# Shaping a nanobody against a GntR family transcriptional regulator

Target, a GntR family transcriptional regulator from Lactobacillaceae: MEFKDNIPIYLQIEDLIRNNIVNNEYHLGDKIPSVRELSLELSVNINTVQKAISNLVDDGIVITKRGQGNFVTEDVSVIDKLRDDQIHEIVEEMYYALSALNLDNDQIISKVKTYIEKKGELKNGKRNRNKGFIIQ

Starting nanobody, numbered sequentially rather than by an antibody scheme: EVQLVESGGGLVQPGGSLRLSCTASGMDFRKYVFGWYRQAPGNQRELAATISDRDNTDYADSVKGRFTISRDKNTVYLQMNSLKPEDTAVYYCHLLRRRYVGIYQDYWGQGTQVTVSS

Here is the predicted structure of the unmutated complex.
């Protein structure tokens, strides 16, 4: 994994763990690699890894079990909130960007609906060569 | 559009104190990290301190125990005590906006000069 220079490393470790939970690489109650294992795997100072883990514990996403290590929370509502917060961030960014192009709410809804309808057509087996541009 | 307005720089004797402030406008208060970076002549810009929207703080070793970062709503402060000539630099307010997991957007102030004269 390659870290970006302008973002604190501990935040990037937090994001990595959050993403593994949201994408189901880690499940409720799963054991997370130890601070030492993460330090070795990511080539990051052990104190930086500990800071990331401590922040996730403070957020209730990770639970420390004394003598056993760190685990993903078993609280479904915490994980649901984590996912819902990420969805909100994406929708908020979309809304702000489209509003800056002077679309009103009805126009935004219409554009999103049209895009989703075209994606549904692609999923239903209609072959459409989208070389390049739609990948963005 | 996010804008960062810094103040509080200046000239101070060794051992003195300064308080920098930075006010962010045009932003939501969700998922932000404020920071202060500094750049001495001929050097790369380096992190001095950060504070998250959850008030988690971090400090560079060179300033730990002497600098305190704090936040009140959309304003971030850096209290600099026991200043040394090596603290002389342009100090930049930095705001890191999280768009979604792994994606960030940063903003920079224009910088404020801090000079610690021997």
């Amino acid at each position: 994994m390659e870290f970006k220079d302008n973002i604190p490393i501990y935040l990037q470790i937090e994001d990595l763990i959050r993403n593994n939970i949201v994408n189901n690489e880690y499940h409720l109650g799963d054991k997370i690699p130890s601070v030492r294992e993460l330090s070795l795997e990511l080539s990051v100072n052990i104190n930086t890894v500990q800071k990331a883990i401590s922040n996730l514990v403070d957020d209730g996403i990770v639970i420390t079990k004394r003598g056993q290590g760190n685990f993903v929370t078993e609280d479904v509502s915490v994980i649901d909130k984590l996912r819902d917060d990420q969805i909100h961030e994406i929708v908020e960014e979309m809304y702000y960007a489209l509003s800056a192009l002077n679309l009103d709410n009805d126009q935004i809804i219409s554009k999103v609906k049209t895009y989703i309808e075209k994606k549904g057509e692609l999923k239903n087996g209609k072959r459409n060569r989208n070389k390049g541009f739609i990948i963005q | 559009e996010v804008q960062l307005v810094e103040s509080g720089g200046g000239l101070v004797q060794p051992g003195g104190s300064l308080r920098l402030s930075c006010t962010a406008s045009g932003m939501d208060f969700r998922k932000y990290v404020f920071g202060w970076y500094r750049q001495a002549p001929g050097n790369q810009r380096e992190l001095a301190a950060t504070i998250s929207d959850r008030d988690n703080t971090d400090y560079a070793d060179s300033v730990k125990g002497r600098f305190t970062i704090s936040r009140d709503k959309n304003t971030v402060y850096l209290q600099m005590n026991s200043l040394k000539p090596e603290d002389t630099a342009v100090y930049y307010c930095h705001l890191l906006r999280r768009r979604y997991v792994g994606i960030y957007q940063d903003y920079w102030g224009q910088g404020t000069q801090v000079t610690v004269s021997s």

All structures and binding effects described here are computed predictions, not laboratory measurements.

## Charged and polar contacts of the CDR loops

What is the net effect of Arg54→Gly, Arg97→His and Arg99→Asn on the starting nanobody, our template? Its CDR2 Arg54 forms a salt bridge with target Asp59, and both CDR3 arginines pair with target Glu93. The prediction is a loss in binding, so the template stays. The candidate cannot be placed reliably, perhaps because three positive charges facing an acidic surface vanish together.

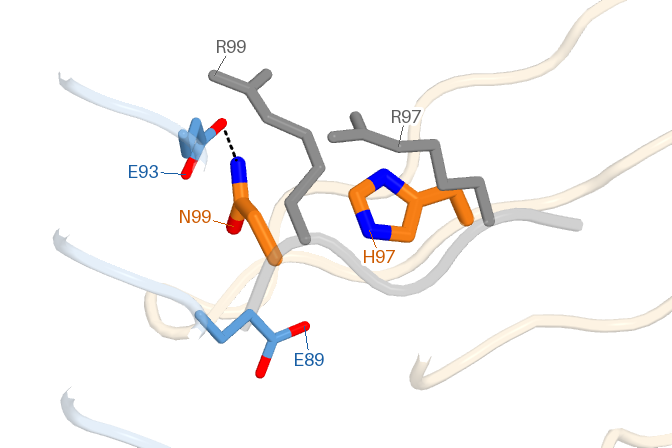
Arg99→Asn and Arg97→His near target Glu89 and Glu93, with old side chains gray, new ones orange and target residues blue. In every panel, a dashed line is a polar contact in that particular model; the text goes by what most predictions agree on, which may be fewer bonds.

Which is predicted to bind more tightly, the template or a candidate with Thr50→Asp, changing a CDR2 residue that grazes target Tyr10? Neither; their computed binding is about equal, and the template stays. Asp50 finds no steady partner, and contacts gained and lost elsewhere may cancel out.

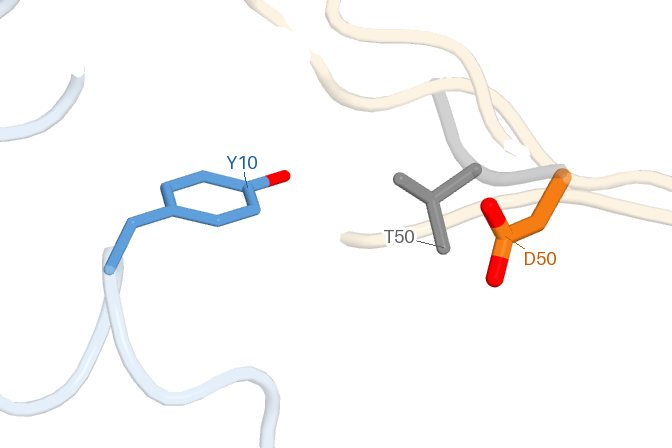
Thr50→Asp beside target Tyr10.

Does Arg99→Lys damage binding, given that this arginine lies against target Glu93 in a salt bridge? It doesn't; predicted binding improves, and the candidate becomes the template. Lysine keeps both interactions, while the backbone of binder Gly102 gains a hydrogen bond to target Asp15. The slimmer cation may let CDR3 settle better.

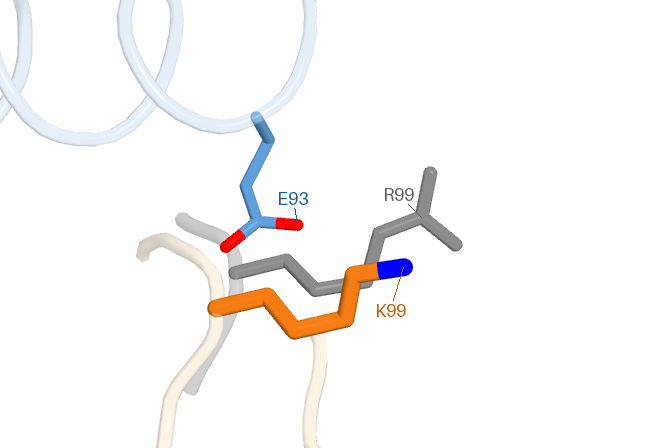
Arg99→Lys beside target Glu93.

What is the net effect of Asp28→Glu, Arg30→Lys and Arg97→Thr? In CDR1, Asp28 has no steady contact and Arg30 pairs with target Glu92; CDR3 Arg97 pairs with target Glu93. Modelled binding falls, and the changes are dropped. No dependable binding arrangement emerges. Only position 97 loses its charge, making it a plausible but unproven cause.

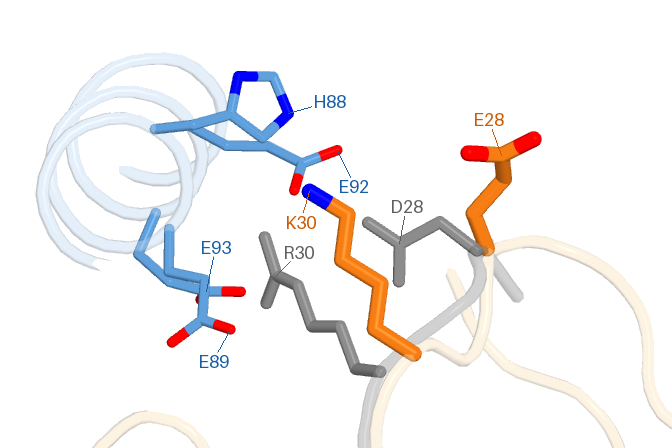
Arg30→Lys and Asp28→Glu, overlaid on the earlier pose, near target His88, Glu89, Glu92 and Glu93.

Which is expected to bind more tightly, the template or a candidate with Asp28→Thr and Tyr104→Ile? Binder Asp28 lacks a steady partner, while Tyr104 rests on target Ile7 and Leu11 and hydrogen-bonds to Asp15. The prediction favors the template by far, so it stays. The candidate's placement is uncertain. Isoleucine offers neither a ring nor a side-chain hydrogen bond, so it is the likelier cause.

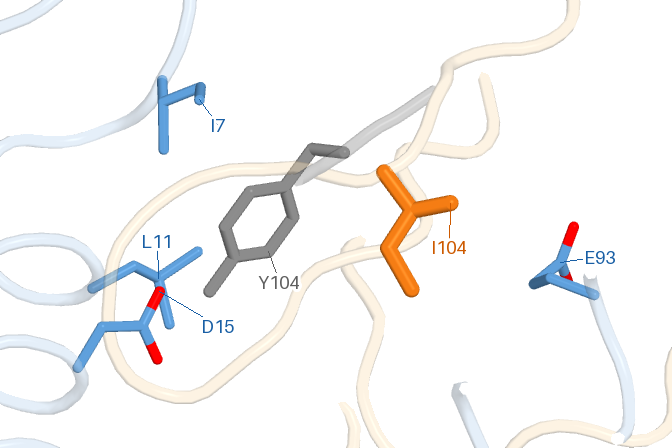
Tyr104→Ile, overlaid on the earlier pose, near target Ile7, Leu11 and Asp15.

Does Arg30→His, at the CDR1 salt bridge to target Glu92, damage binding? It doesn't; predicted binding is stable, and the template is unchanged. Histidine makes no lasting contact, suggesting that this bridge is dispensable.

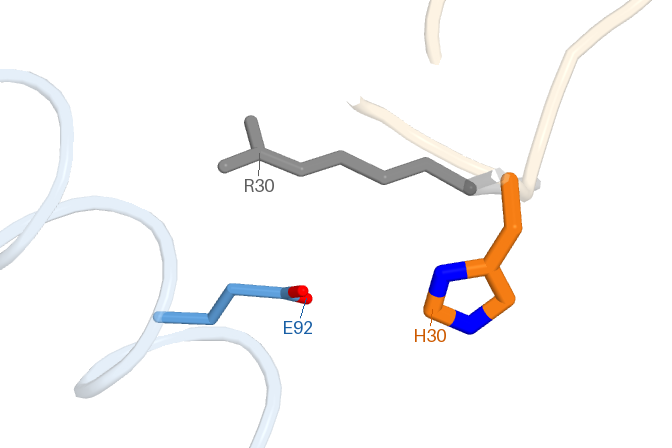
Arg30→His near target Glu92, with the old binder overlaid on the new pose.

What is the net effect of Asn56→Gln, where the CDR2 asparagine only brushes target Asn55? A gain in binding is predicted, making this the new template. Glutamine hydrogen-bonds to target Asn55 and lies against Lys51, probably because its extra methylene gives the amide more reach.

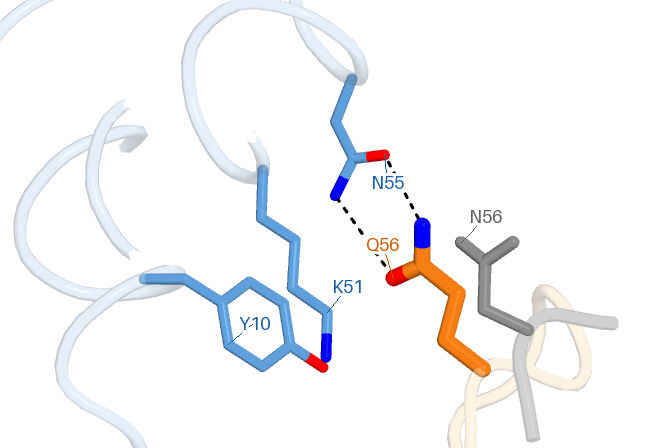
Asn56→Gln among target Tyr10, Lys51 and Asn55.

## Packing around target Ile7, Leu11 and Asp15

Which is predicted to bind more tightly, the template or a candidate with Arg98→Leu, Val101→Leu and Asp106→Thr? In CDR3, Arg98 pairs with target Asp15 and Glu89, Val101 rests on target Asp15 and Gln86, and Asp106 grazes target Asn6. The prediction favors the template, which stays. The binder shifts: Leu98 touches target Asp15 but cannot form salt bridges, Leu101 makes only glancing contact, and Thr106 has no steady partner. Lost charge pairing and looser packing may both contribute.

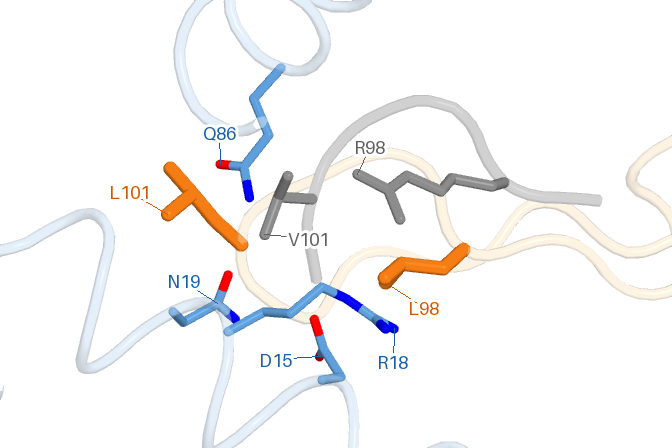
Val101→Leu and Arg98→Leu near target Asp15, Arg18, Asn19 and Gln86, with the old binder overlaid on the new pose.

Do Asp53→Trp, Asp58→Glu and Val101→Ile damage binding? Neither CDR2 aspartate has a steady contact, and Val101 rests on target Asp15 and Gln86. They don't; computed binding improves, and all three enter the template. Trp53 covers target Leu11, and Glu58 reaches target Tyr10. Ile101 adds packing against target Arg18 and a backbone hydrogen bond to Gln86. The larger side chains probably fill unused space, though none can be credited alone.

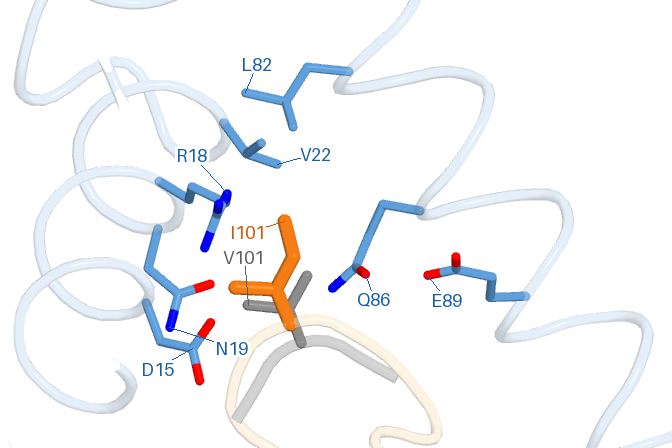
Val101→Ile among target Asp15, Arg18, Asn19 and Gln86.

What is the net effect of Leu96→Lys and Gly102→Arg? Binder Leu96 leans on target Ile7, and the Gly102 backbone hydrogen-bonds to target Asp15. A large loss in binding is predicted, so the template stays. No reliable complex emerges. A charge beside a hydrophobic residue, or bulk in place of glycine, could each unsettle CDR3.

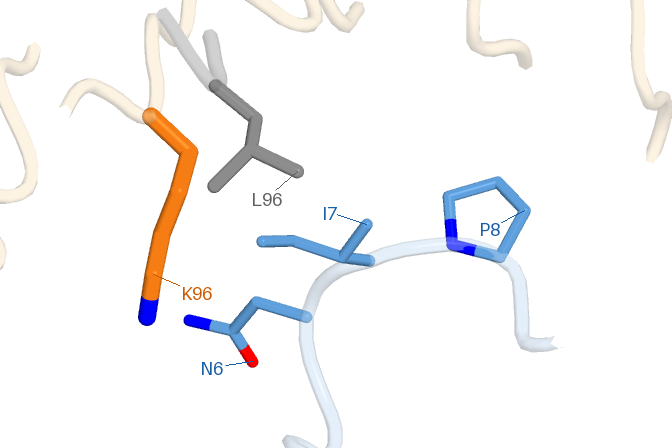
Leu96→Lys near target Asn6, Ile7 and Pro8.

Which is expected to bind more tightly, the template or a candidate with Arg54→Pro, Thr57→Pro and Lys99→Tyr? Binder Arg54 pairs with target Glu14 and Asp59, the Thr57 backbone bonds to target Lys51, and Lys99 pairs with target Glu93. The template leads by a wide predicted margin and is kept. The candidate's position is unresolved. Two positive charges disappear, and the prolines may also distort CDR2.

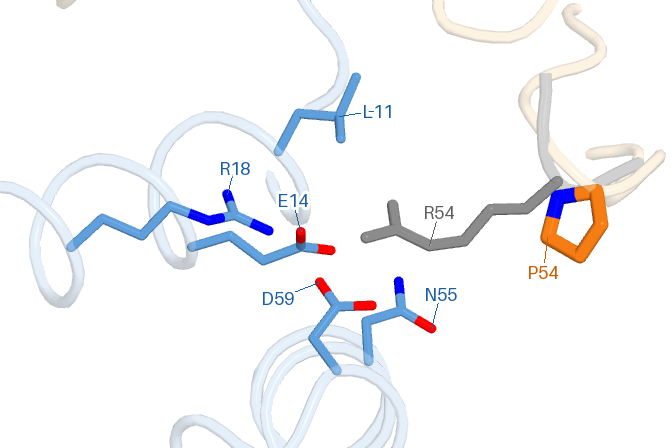
Arg54→Pro, overlaid on the earlier pose, near target Glu14, Arg18, Asn55 and Asp59.

Do Leu96→Ala and Tyr104→Trp damage binding? Both binder residues touch target Ile7, and the tyrosine hydrogen-bonds to target Asp15. They don't; predicted binding improves, and both join the template. Trp104 keeps that hydrogen bond and lies across target Ile7 and Leu11, while Ala96 only skims target Asn6 and Ile7. Alanine may make room for the larger ring, but neither change is tested alone.

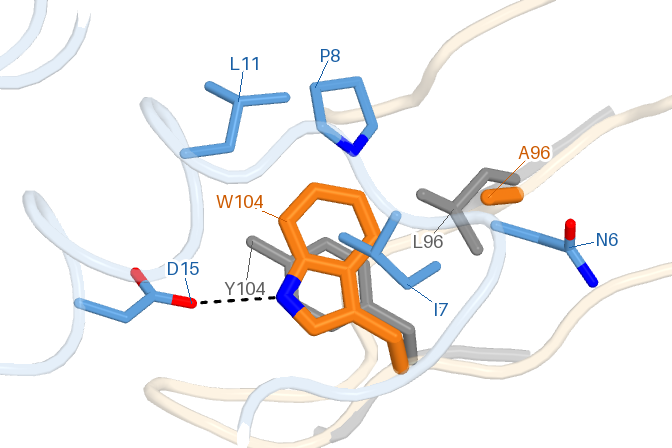
Tyr104→Trp and Leu96→Ala near target Asn6, Ile7, Leu11 and Asp15.

## Around target Tyr10 and the acidic patches

What is the net effect of Ser52→Ile, Lys99→His and Gly102→Leu? Binder Ser52 grazes target Tyr10, Lys99 lies against target Glu93, and the Gly102 backbone bonds to target Asp15. Modelled binding drops sharply, and the template stays. Ile52 meets target Tyr10 and Leu11, and His99 hydrogen-bonds to target Glu93, but Leu102 loses the backbone bond. Binder Arg54 also lets go of target Asp59, so the added bulk may displace useful contacts.

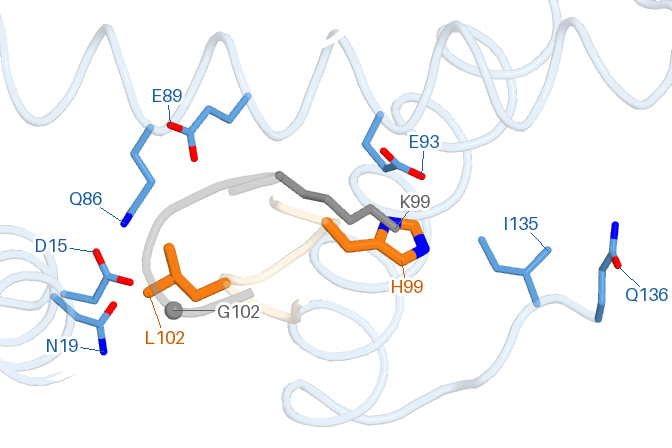
Lys99→His and Gly102→Leu near target Asp15, Asn19 and Glu93.

Which is predicted to bind more tightly, the template or a candidate with Val33→Ile and Glu58→Arg, at residues touching target Pro8 and Tyr10, respectively? The template is expected to bind far more tightly and is retained. Ile33 adds contact with target Leu11, but Arg58 has no steady partner, and binder Gln56 and Thr57 release target Lys51. Repulsion between that lysine and the new arginine is one possible reason.

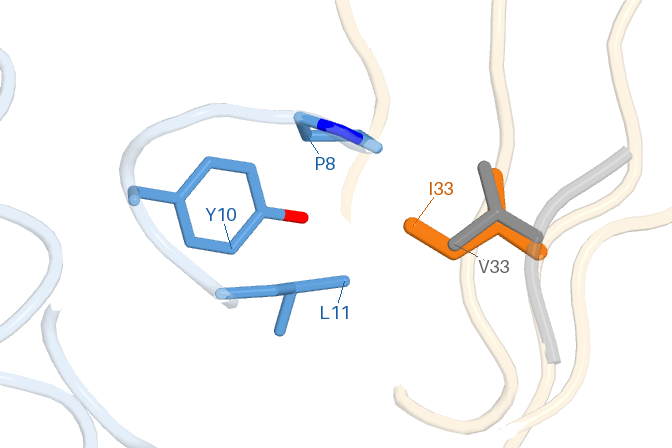
Val33→Ile near target Pro8, Tyr10 and Leu11.

Do Thr50→Leu and Arg54→Asn damage binding? Binder Thr50 brushes target Pro8, while Arg54 bridges target Glu14 and Asp59. They do; predicted binding suffers, and neither is kept. Leu50 remains a marginal contact and Asn54 has no steady one, so the lost salt bridges are the likelier explanation.

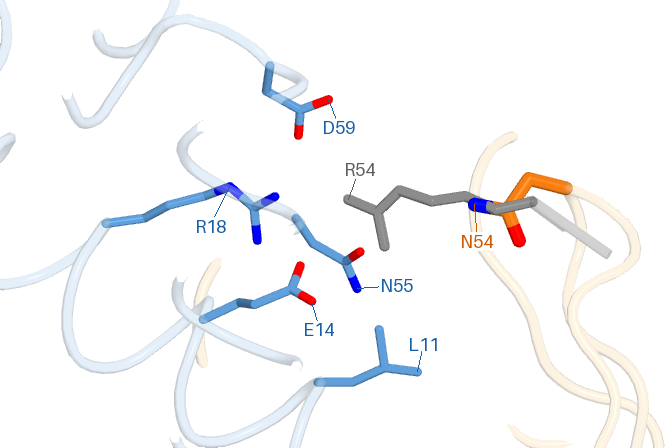
Arg54→Asn near target Glu14, Asn55 and Asp59.

What is the net effect of Thr57→Ile and Asp106→Ser? Binder Thr57 bonds through its backbone to target Lys51, and Asp106 just reaches target Asn6. Essentially no effect is predicted, and the template stays. Both contacts survive, probably because neither depends much on the side chain.

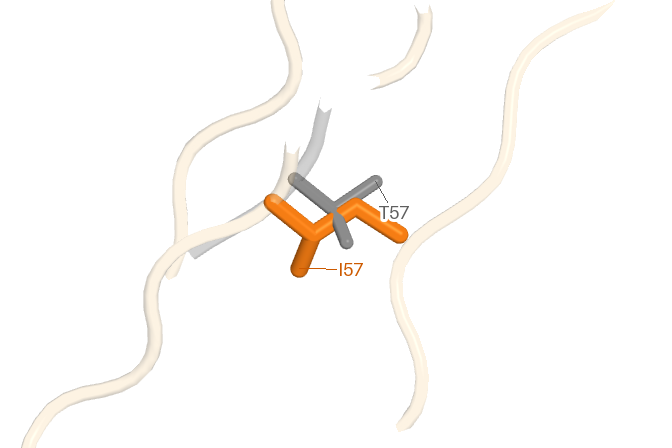
Thr57→Ile, with no target residue near enough to be drawn.

Which is expected to bind more tightly, the template or a candidate with Ser52→Arg, where the serine lightly touches target Tyr10? The template is, by a large computed margin, and it remains. Arginine only skims target Tyr10 and Leu11, while binder Arg54 loses its salt bridge to target Glu14. A bulky residue here may disturb the seating of CDR2.

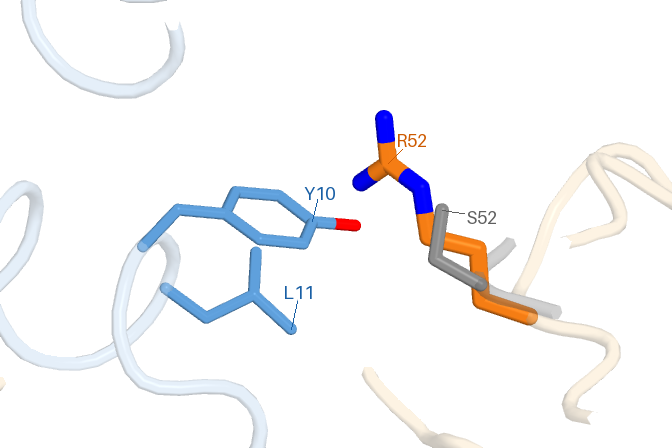
Ser52→Arg near target Tyr10 and Leu11.

Do Arg98→Gly and Gly102→Leu damage binding? Binder Arg98 pairs with target Asp15 and Glu89, and the Gly102 backbone bonds to the same aspartate. They do; predicted binding suffers badly, and the template stays. The binder shifts, leaving Gly98 with faint contacts and Leu102 against target Ile90, which binder Tyr100 abandons. Losing both links to target Asp15 plausibly rearranges CDR3.

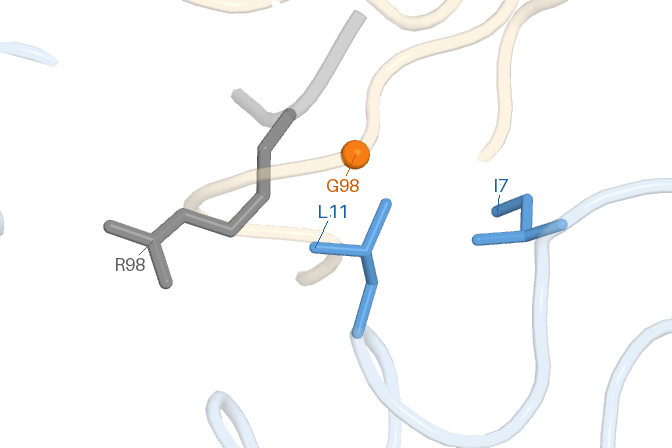
Arg98→Gly near target Ile7 and Leu11, with the old binder overlaid on the new pose.

## The whole interface

The best design carries Asp53→Trp, Asn56→Gln, Asp58→Glu, Leu96→Ala, Arg99→Lys, Val101→Ile and Tyr104→Trp. It is predicted to bind far better than the starting nanobody, through a confidently modelled interface.

Its sequence: EVQLVESGGGLVQPGGSLRLSCTASGMDFRKYVFGWYRQAPGNQRELAATISWRDQTEYADSVKGRFTISRDKNTVYLQMNSLKPEDTAVYYCHLARRKYIGIWQDYWGQGTQVTVSS

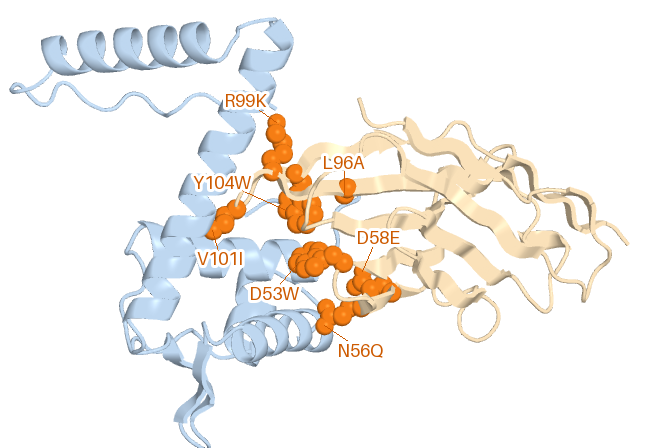
The final complex, with the target pale blue, the binder pale orange and side chains that differ from the start as orange spheres.

The predictions favor positive binder residues facing the target's acids: Arg54 at Glu14 and Asp59, Arg98 at Asp15 and Glu89, and Arg97 and Lys99 at Glu93. They also favor nonpolar packing, with binder Trp53 on target Leu11, Tyr100 on target Ile90 and Ile101 near target Gln86. Binder Trp104, accompanied by a small Ala96, covers target Ile7 and Leu11 while hydrogen-bonding to Asp15. In CDR2, Gln56 and Glu58 have the length to reach target Asn55 and Tyr10. Of the retained changes, only Lys99 and Gln56 show their predicted benefit in isolation.

The predictions disfavor arginine at binder position 52. From combined changes, they also argue against replacing Gly102 with a large residue, stripping the central positive charges, losing the ring at 104, adding positive charge at 58 or 96, and putting prolines at 54 and 57.